Changing an antibody Fv against a Citrobacter freundii protein

The target is the probable glycerol dehydratase-reactivating factor small subunit from Citrobacter freundii.

Target sequence: MSLSSPGVHLFYHSRWQGTRVLDELCWGLEEQGVPCRAICCDDHDCALALGKLAAKSSTLRVGLGLNATGDIALTHAQLPEDRALVCGHTRAGTAQIRTLGANAGQLVKVLPFSEIK

Starting Fv, with its heavy (HC) and light (LC) chains each numbered sequentially: VH: QVQLQQSGPRLVRPSQTLSLTCAISGDSISNSNVDWSWIRQSPSRGLEWLGRTLVDKKVENDYAVSVKSRITVNPDTSRNQFTLQLNSVTPEDTALYYCARENLYDDDSYGEGLAYWGQGTLVTVSS VL: QSALTQPASVSGSPGQSITISCTGTSSDVRYDNAFNWYQQHPDKAPKVLLYEVSKRASGVSSRFSGSKSGNTASLTISGLQAEDQADYHCSSYNSNHEEVFGGGTKLTVL

In silico complex, binder last:
């Protein structure tokens, strides 16, 4: 896998390795034509912290975080450290998780445009 | 096969601590793909989820708001079991108590949800 | 009071279909697809029947089906059999990610 290829990064707690949750998030992105790179990261308890790391590591500047308790955060590298764009949870079911992945892909297509003042 | 075996006293006096144990066979309490839960059942309130513990690099606990000030769930990895402690009990805590394993994702066996239950322990809170 | 509302009892004759409803508020039904159903026979622990509204647990008969509309989930049992006589509980997850249950429905097979 080329690390130079654009994609949304998903940083996830190791408990989710090989789970349907990861597949649904990535499939949602792929439905939008956006590659997903899932990276296991046990360094943070907070989904938003994982999402920010993911966003900062991605050339698309959009990241997803999934922590041990099932919290999901979608965020952007340029947002304040305490802000997520969307929050979700694994208990919402696989269809809603798929939609969250798709929303991440839609976000990539829109967010590069900052407001010009 | 996964089995959950409960033990603990059936009679507790008001203001005392209710303490129950759930022993696990066929799985490990350190299984990070599941949560370990306590649920109780009474005629007046039906089924009532009390809390869960997840054992991974550290212990993570979630408790129902209704009992959060009085409940502790303690995993014991050396004995492959977990305990419920409910402090300051009243007669309203009289119920049939269950431990359960919650599957976190759809698998080949039982899907998501409370898939494995202990046998139940009827606890009476009375003078 | 139970977080989710179910009828206290329903009845039906062998071979008929019955439906049990389960309704909650938006805060008690936080996620559209997170309804579960449990069957409980006397003196036994509950057994999961359905999860994610309509998905059957392993070994559960296709006579059990589920659906939802808004904050109301429905369990349908077709081809009712004597062994279906039991209590049925629905559950969901609230805004605090606590599992919350209905009050239960006693199904009587006439």
């Amino acid at each position: 896998m080329s690390l130079s290829s654009p994609g949304v990064h998903l940083f996830y707690h190791s408990r989710w390795q090989g789970t349907r949750v990861l597949d649904e998030l990535c499939w949602g992105l792929e439905e939008q034509g956006v590659p997903c790179r899932a990276i296991c990261c046990d360094d943070h308890d907070c989904a938003l912290a994982l999402g920010k790391l993911a966003a900062k590591s991605s050339t698309l500047r959009v990241g997803l975080g999934l922590n041990a308790t099932g919290d999901i955060a979608l965020t952007h590298a340029q947002l304040p450290e305490d802000r997520a764009l969307v929050c979700g949870h694994t208990r919402a079911g696989t269809a809603q998780i798929r939609t969250l992945g798709a929303n991440a892909g839609q976000l990539v297509k829109v967010l590069p445009f900052s407001e010009i003042k | 096969q996964v089995q959950l075996q409960q033990s603990g006293p059936r009679l507790v006096r008001p203001s005392q601590t209710l303490s129950l144990t759930c022993a696990i066979s066929g799985d490990s309490i350190s299984n990070s793909n599941v949560d370990w839960s306590w649920i109780r059942q009474s005629p007046s309130r039906g089924l009532e989820w009390l809390g869960r513990t997840l054992v991974d690099k550290k212990v993570e606990n979630d408790y129902a708001v209704s009992v959060k000030s009085r409940i502790t769930v303690n995993p014991d990895t050396s004995r492959n079991q977990f305990t419920l402690q409910l402090n300051s009990v009243t007669p309203e805590d009289t119920a049939l108590y269950y431990c359960a394993r919650e599957n976190l994702y759809d698998d080949d066996s039982y899907g998501e949800g409370l898939a494995y239950w202990g046998q139940g322990t009827l606890v009476t809170v009375s003078s | 009071q139970s977080a989710l509302t179910q009828p206290a009892s329903v009845s039906g004759s062998p071979g008929q279909s019955i439906t049990i409803s389960c309704t909650g508020t938006s805060s008690d039904v936080r996620y559209d697809n997170a309804f579960n159903w449990y069957q409980q026979h006397p003196d036994k622990a509950p057994k999961v029947l359905l999860y994610e509204v309509s998905k059957r647990a392993s070994g559960v008969s296709s006579r059990f089906s589920g659906s939802k509309s808004g904050n109301t989930a429905s369990l349908t049992i077709s081809g009712l059999q004597a062994e279906d006589q039991a209590d049925y509980h629905c559950s969901s997850y609230n805004s605090n990610h606590e599992e919350v249950f209905g009050g239960g429905t006693k199904l009587t097979v006439l």

Every structure and binding outcome here is a computed prediction, and none has been measured.

Trial 1 makes HC L54Y. Here the change raises predicted binding. In CDR-H2, HC Leu54 rests against target Arg15. Tyrosine keeps that contact and also reaches target Ala68, hydrogen bonding to its backbone, so the longer, hydroxyl-tipped side chain may help in this setting. The change is carried forward into the parent sequence, the best design so far, on which the next trial builds.

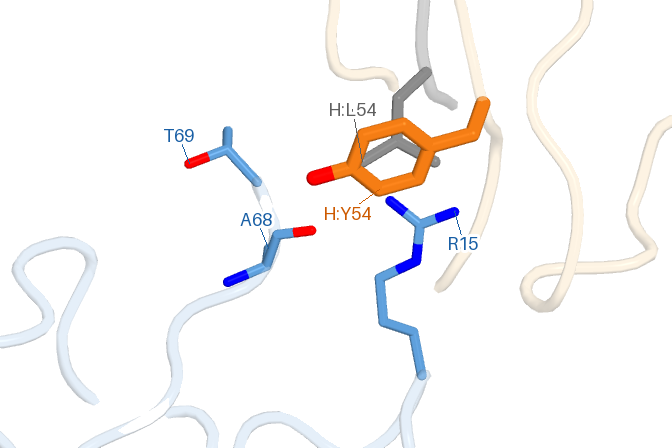
HC L54Y is shown with the old side chain gray, the new one orange, and target Arg15, Ala68 and Thr69 blue. In every panel, a dashed line is a polar contact in that particular model; a bond that most other predictions lack is treated as absent in the text.

If HC R52W and LC E52Q/Y93E are made, as in trial 2, binding is likely to be far poorer. In the parent sequence, HC Arg52 and LC Tyr93 lie against target Arg91, while LC Glu52 hydrogen bonds to target Thr94. Removing a positive charge beside an arginine looks sensible, but the variant cannot be placed reliably on the target, so no single change can be blamed.

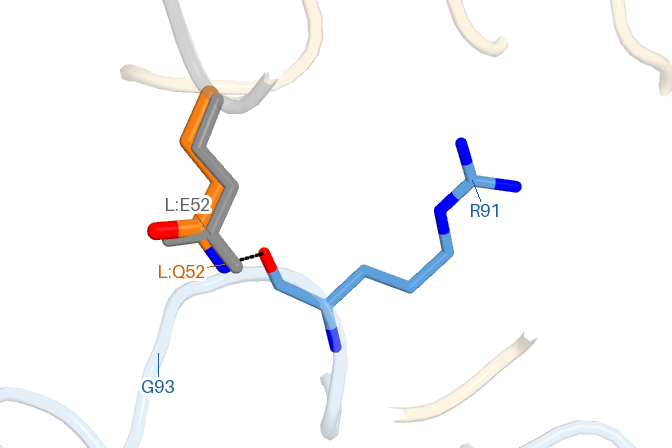
LC E52Q is shown near target Arg91 and Gly93, with the old binder laid onto the new pose.

For trial 3, HC Y54L/D56S, the prediction is about unchanged relative to the parent sequence, which is retained. HC Leu54 touches target Arg15 and Ala68 without the hydrogen bond, and HC Ser56 only grazes target His13, where the aspartate sat more snugly. New contacts from HC Asp106 to target Arg20 may offset these losses.

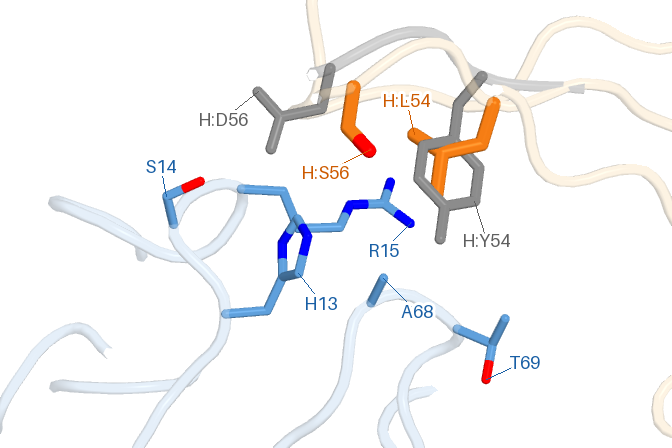
HC Y54L/D56S is shown with target His13, Arg15 and Ala68.

Trial 4 combines HC Y105Q with LC Y31M/Y93E. Here the changes lower predicted binding sharply. HC Tyr105 had covered target Val21 and Ile97, LC Tyr31 had met target His89, Ala92 and Gln96, and LC Tyr93 had leaned on target Arg91. No dependable binding arrangement emerges, plausibly because so much aromatic surface disappears at once.

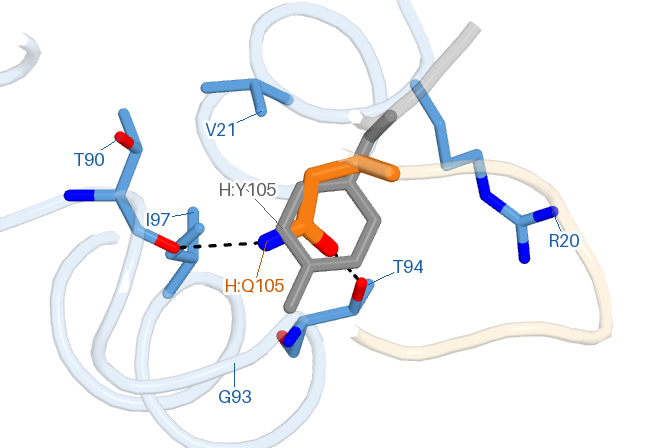
HC Y105Q is shown with target Val21, Thr94 and Ile97.

If HC L104Y and LC H97Y are made in trial 5, binding is likely to be poorer. HC Tyr104 keeps the leucine's contact with target Trp16 and adds a hydrogen bond to target Arg91, while LC Tyr97 meets target His89 as the histidine did. However, HC Tyr54 loses its bond to target Ala68 and LC Tyr31 leaves target His89. The larger rings may unsettle their neighbours.

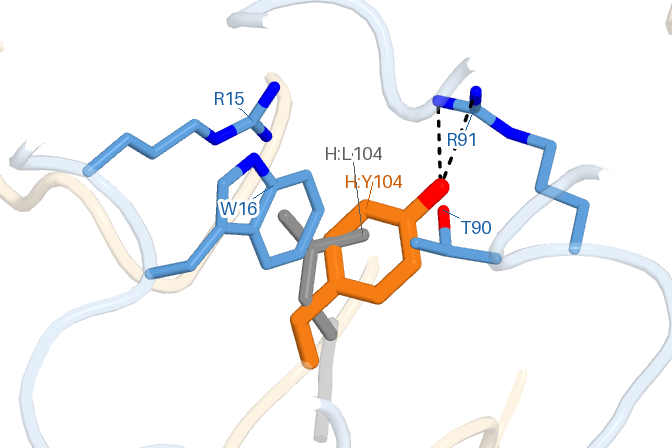
HC L104Y is shown with target Arg15, Trp16 and Arg91.

For trial 6, LC E52Q, the computed call is roughly unchanged, and the parent sequence stays. This CDR-L2 residue remains against target Gly93 but gives up its hydrogen bonds to target Thr94, which suggests that those bonds contribute little overall.

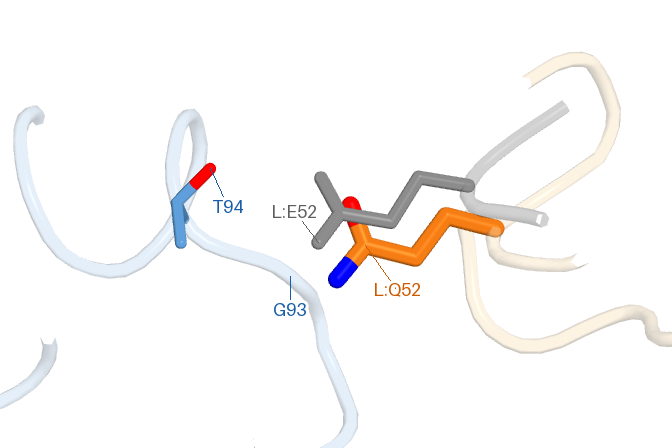
LC E52Q is shown with target Gly93 and Thr94.

Trial 7 makes HC D56G and LC Y31F/Y93F. Here the changes lower modelled binding. HC Gly56 has no side chain to maintain the contact with target His13. The phenylalanines still cover target His89, Arg91 and Ala92, but the Fv shifts and CDR-H1 loses hydrogen bonds to target Arg15. Either glycine's flexibility or the missing hydroxyls could be responsible.

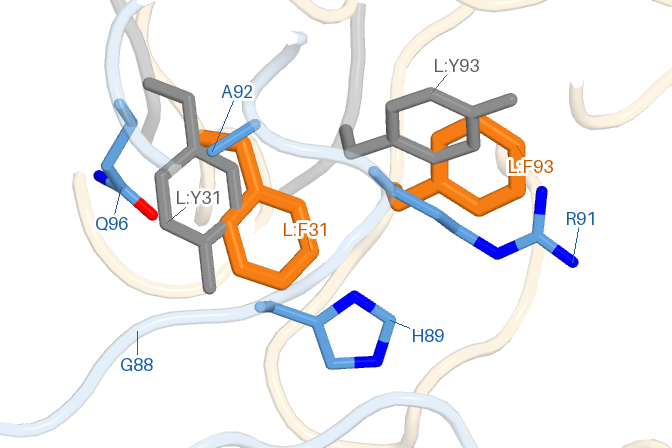
LC Y31F/Y93F is shown with target His89, Arg91, Ala92 and Gln96.

If HC S32Q/V34E/E102D is made in trial 8, binding is likely to be better. HC Gln32 and HC Glu34 hydrogen bond to target Arg15 through their backbones, as their predecessors did, and HC Asp102 in CDR-H3 preserves the salt bridge to target Arg91. These similar contacts do not explain the gain. All three changes join the parent sequence.

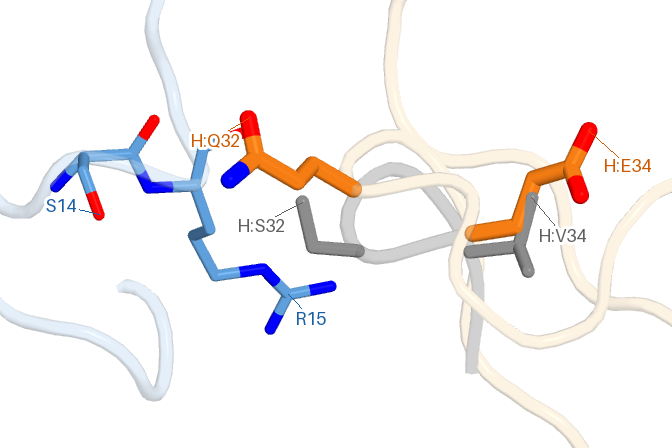
HC S32Q/V34E is shown with target Ser14 and Arg15.

For trial 9, HC Y54L with LC H97N, predicted binding is weakened relative to the parent sequence. HC Tyr54 had come to rest on target Thr69, whereas leucine touches target Arg15. LC Asn97 stays beside target His89 and adds a backbone hydrogen bond to target Arg91. That arginine, though, loses its salt bridges to HC Asp35 and HC Asp102 and its hydrogen bond to LC Tyr93, a plausible source of the decline.

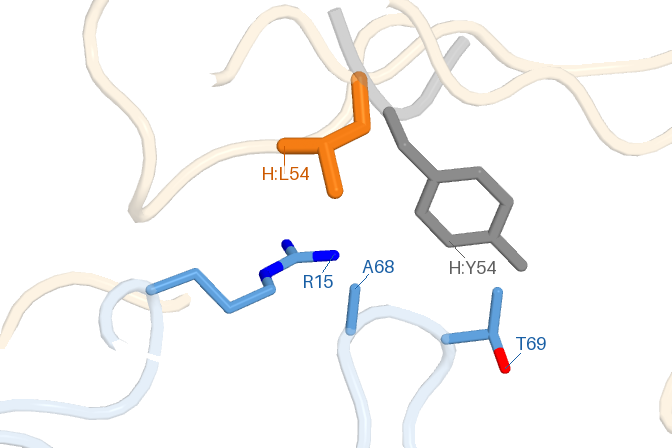
HC Y54L is shown with target Arg15, Ala68 and Thr69.

Trial 10 makes HC Q32S/Y54L and LC D32E. Here the changes keep predicted binding about steady and are not carried forward. HC Ser32 holds target Arg15 as glutamine did, HC Leu54 again trades target Thr69 for Arg15, and either acid at LC position 32 touches target Lys117. Tyrosine's advantage at HC position 54 seems to depend on its surroundings.

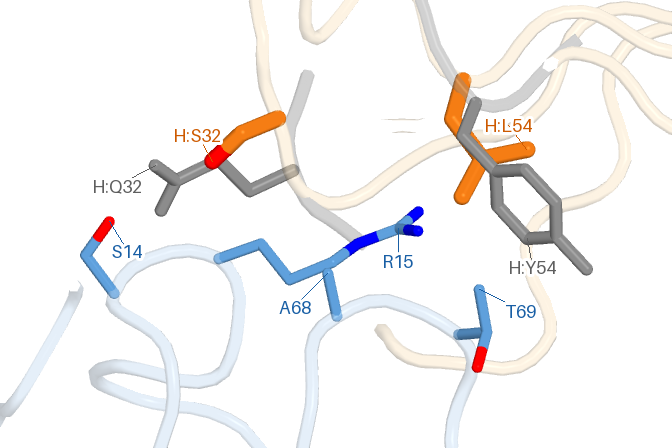
HC Q32S/Y54L is shown with target Ser14, Arg15 and Thr69.

If LC H97S is made in trial 11, binding is likely to be much poorer. This CDR-L3 residue still touches target His89, but HC Gln32 lets go of target Arg15 and LC Lys55 loses its hydrogen bond to target Thr94. Serine may be too small to support this side of the interface, although its own contact does not account for so large a drop.

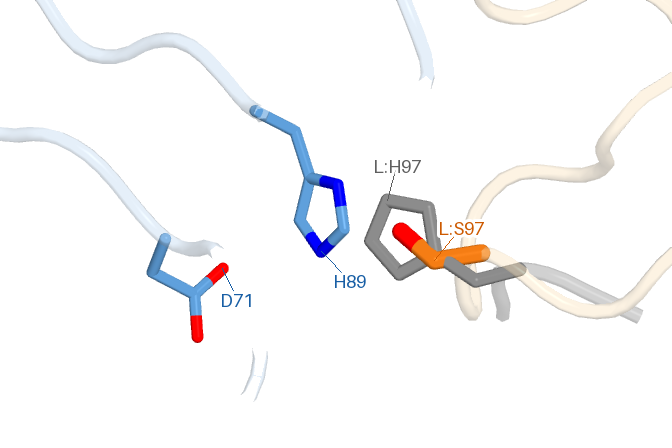
LC H97S is shown with target Asp71 and His89.

For trial 12, HC D102E, the prediction is weakened binding relative to the parent sequence. Both acids form a salt bridge to target Arg91, but with glutamate the arginine loses its hydrogen bond to LC Tyr93. This reversal isolates one change from trial 8 and favors aspartate, perhaps because a side chain one carbon shorter positions the arginine better for its other partners.

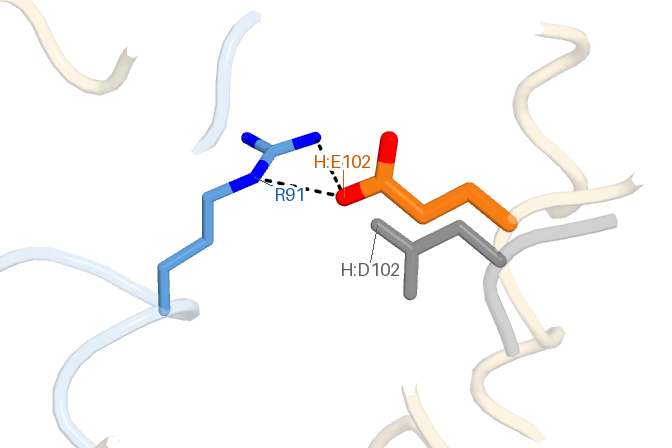
HC D102E is shown with target Arg91.

Trial 13 makes HC Q32S/N33K and LC K55E. Here the changes lower predicted binding. HC Asn33 only brushed target Arg15 and Thr19, and lysine now hydrogen bonds to the backbone of target Gln17. Meanwhile HC Ser32 disengages from target Arg15, and the charge reversal at LC position 55 removes a hydrogen bond to target Thr94. Those losses may outweigh the new bond.

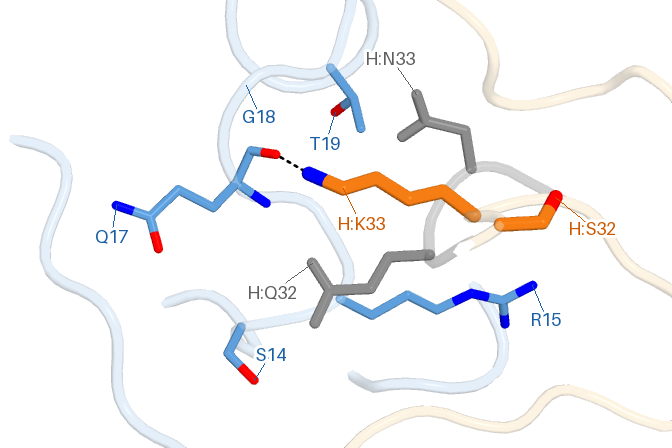
HC Q32S/N33K is shown with target Arg15, Gln17 and Thr19.

If HC N33K/E60Y is made in trial 14, binding is likely to be better. HC Glu60 had no lasting contact, whereas tyrosine lies against target Ala68 and Thr69 and hydrogen bonds to target Asp45. That aspartate also gains a salt bridge to HC Lys58, so replacing a nearby acid with a neutral ring plausibly suits this patch. HC Lys33, unlike the loosely engaged asparagine, bonds to target Arg15 through its backbone as HC Gln32 lets go. The contributions cannot be separated, and both changes enter the parent sequence.

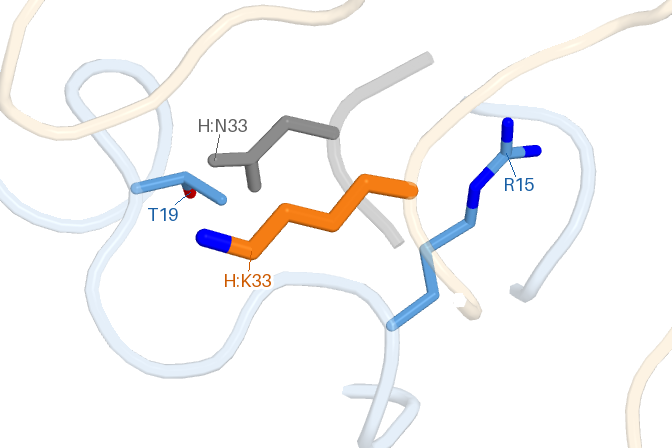
HC N33K is shown with target Arg15 and Thr19.

For trial 15, LC D32S, the computed call is about unchanged, so the parent sequence stands. The aspartate's hydrogen bond to target Gln96 gives way to a faint touch. That bond may be dispensable, or balanced by a new one from HC Tyr105 to target Thr90.

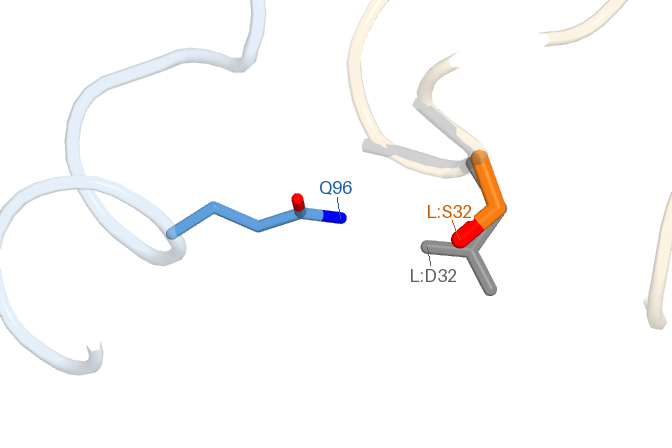
LC D32S is shown with target Gln96.

Trial 16 makes HC D35T/Y54N/D107Q. Here the changes lower predicted binding greatly. HC Gln107 removes a like-charge pairing with target Asp23 and touches target Thr19, while HC Asn54 exchanges ring packing on target Arg15 for a hydrogen bond. HC Thr35, however, forfeits the salt bridges to target Arg15 and Arg91, and the Fv moves. Losing the acid that links these arginines is a likely cause, though it is not tested alone.

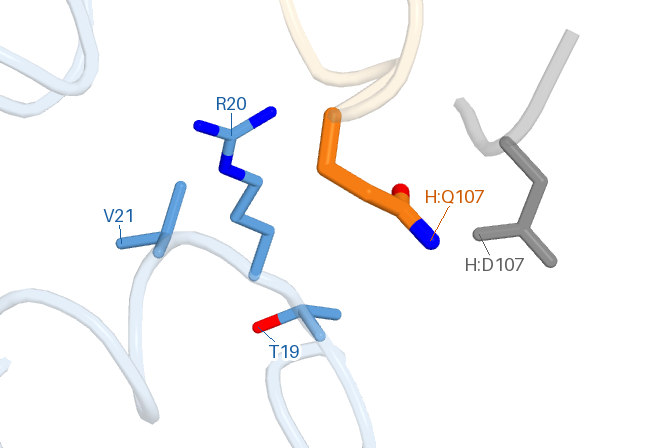
HC D107Q is shown near target Thr19, Arg20 and Val21, with the old binder laid onto the new pose.

If HC D106E and LC H97N are made in trial 17, binding is likely to be comparable, and neither is kept. The longer HC Glu106 turns a glancing contact with target Arg20 into a salt bridge, and LC Asn97 maintains the contact with target His89. The new bridge may merely offset the one lost between HC Asp35 and target Arg91.

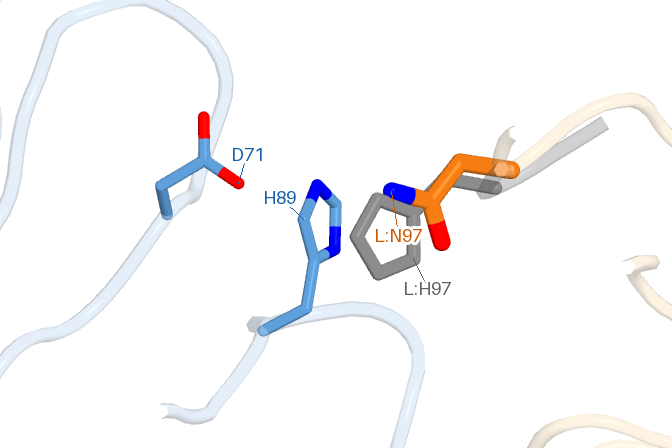
LC H97N is shown with target Asp71 and His89.

For trial 18, HC Y54D with LC E52Y, predicted binding is severely weakened relative to the parent sequence. HC Asp54 replaces packing on target Arg15 with a salt bridge, and LC Tyr52 swaps bonds to target Thr94 for bonds to the target backbone from Thr90 to Gly93. These look attractive, but the Fv is displaced, breaking links from HC Lys33, HC Asp35 and HC Asp56 to target Arg15, Arg91 and His13, respectively. The new contacts seem to come at the expense of the overall fit.

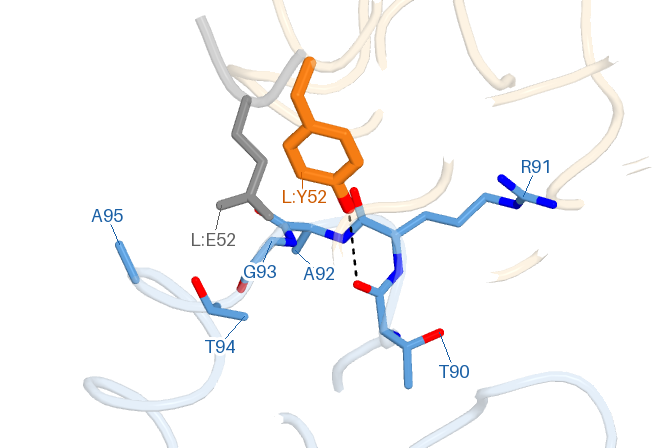
LC E52Y is shown with target residues Thr90 through Ala95.

The best design overall comes from trial 14 and carries HC S32Q/N33K/V34E/L54Y/E60Y/E102D with an unaltered LC. It is predicted to bind far better than the starting Fv, with moderate confidence in the modelled interface.

Final sequence: VH: QVQLQQSGPRLVRPSQTLSLTCAISGDSISNQKEDWSWIRQSPSRGLEWLGRTYVDKKVYNDYAVSVKSRITVNPDTSRNQFTLQLNSVTPEDTALYYCARDNLYDDDSYGEGLAYWGQGTLVTVSS VL: QSALTQPASVSGSPGQSITISCTGTSSDVRYDNAFNWYQQHPDKAPKVLLYEVSKRASGVSSRFSGSKSGNTASLTISGLQAEDQADYHCSSYNSNHEEVFGGGTKLTVL

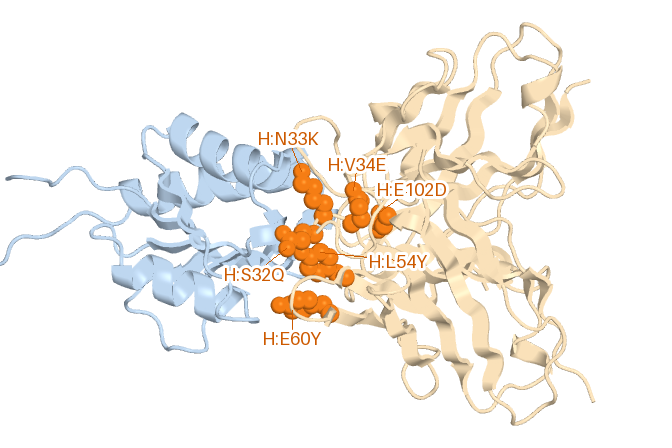
The whole final complex is shown with the target pale blue, the binder pale orange, and side chains that differ from the start as orange spheres.

The predictions favor a binder organized around target Arg15 and Arg91. HC Asp35 pairs with both, and the short acid HC Asp102 and the ring of LC Tyr93 further hold target Arg91. Target Arg15 is met by the CDR-H1 backbone, HC Leu104 and a bulky, uncharged residue at HC position 54, preferably tyrosine, although leucine is sometimes tolerated. Around this core, they favor HC Tyr60 beside target Asp45, Ala68 and Thr69, in combination with HC Lys33, and LC His97 against target His89.

They disfavor serine at LC position 97 and glutamate at HC position 102. Combinations that remove HC Asp35, put a short polar residue at HC position 54, or strip several interface tyrosines also fare poorly. An added hydrogen bond or salt bridge is no guarantee of better predicted binding, especially when the hold on the two target arginines is disturbed.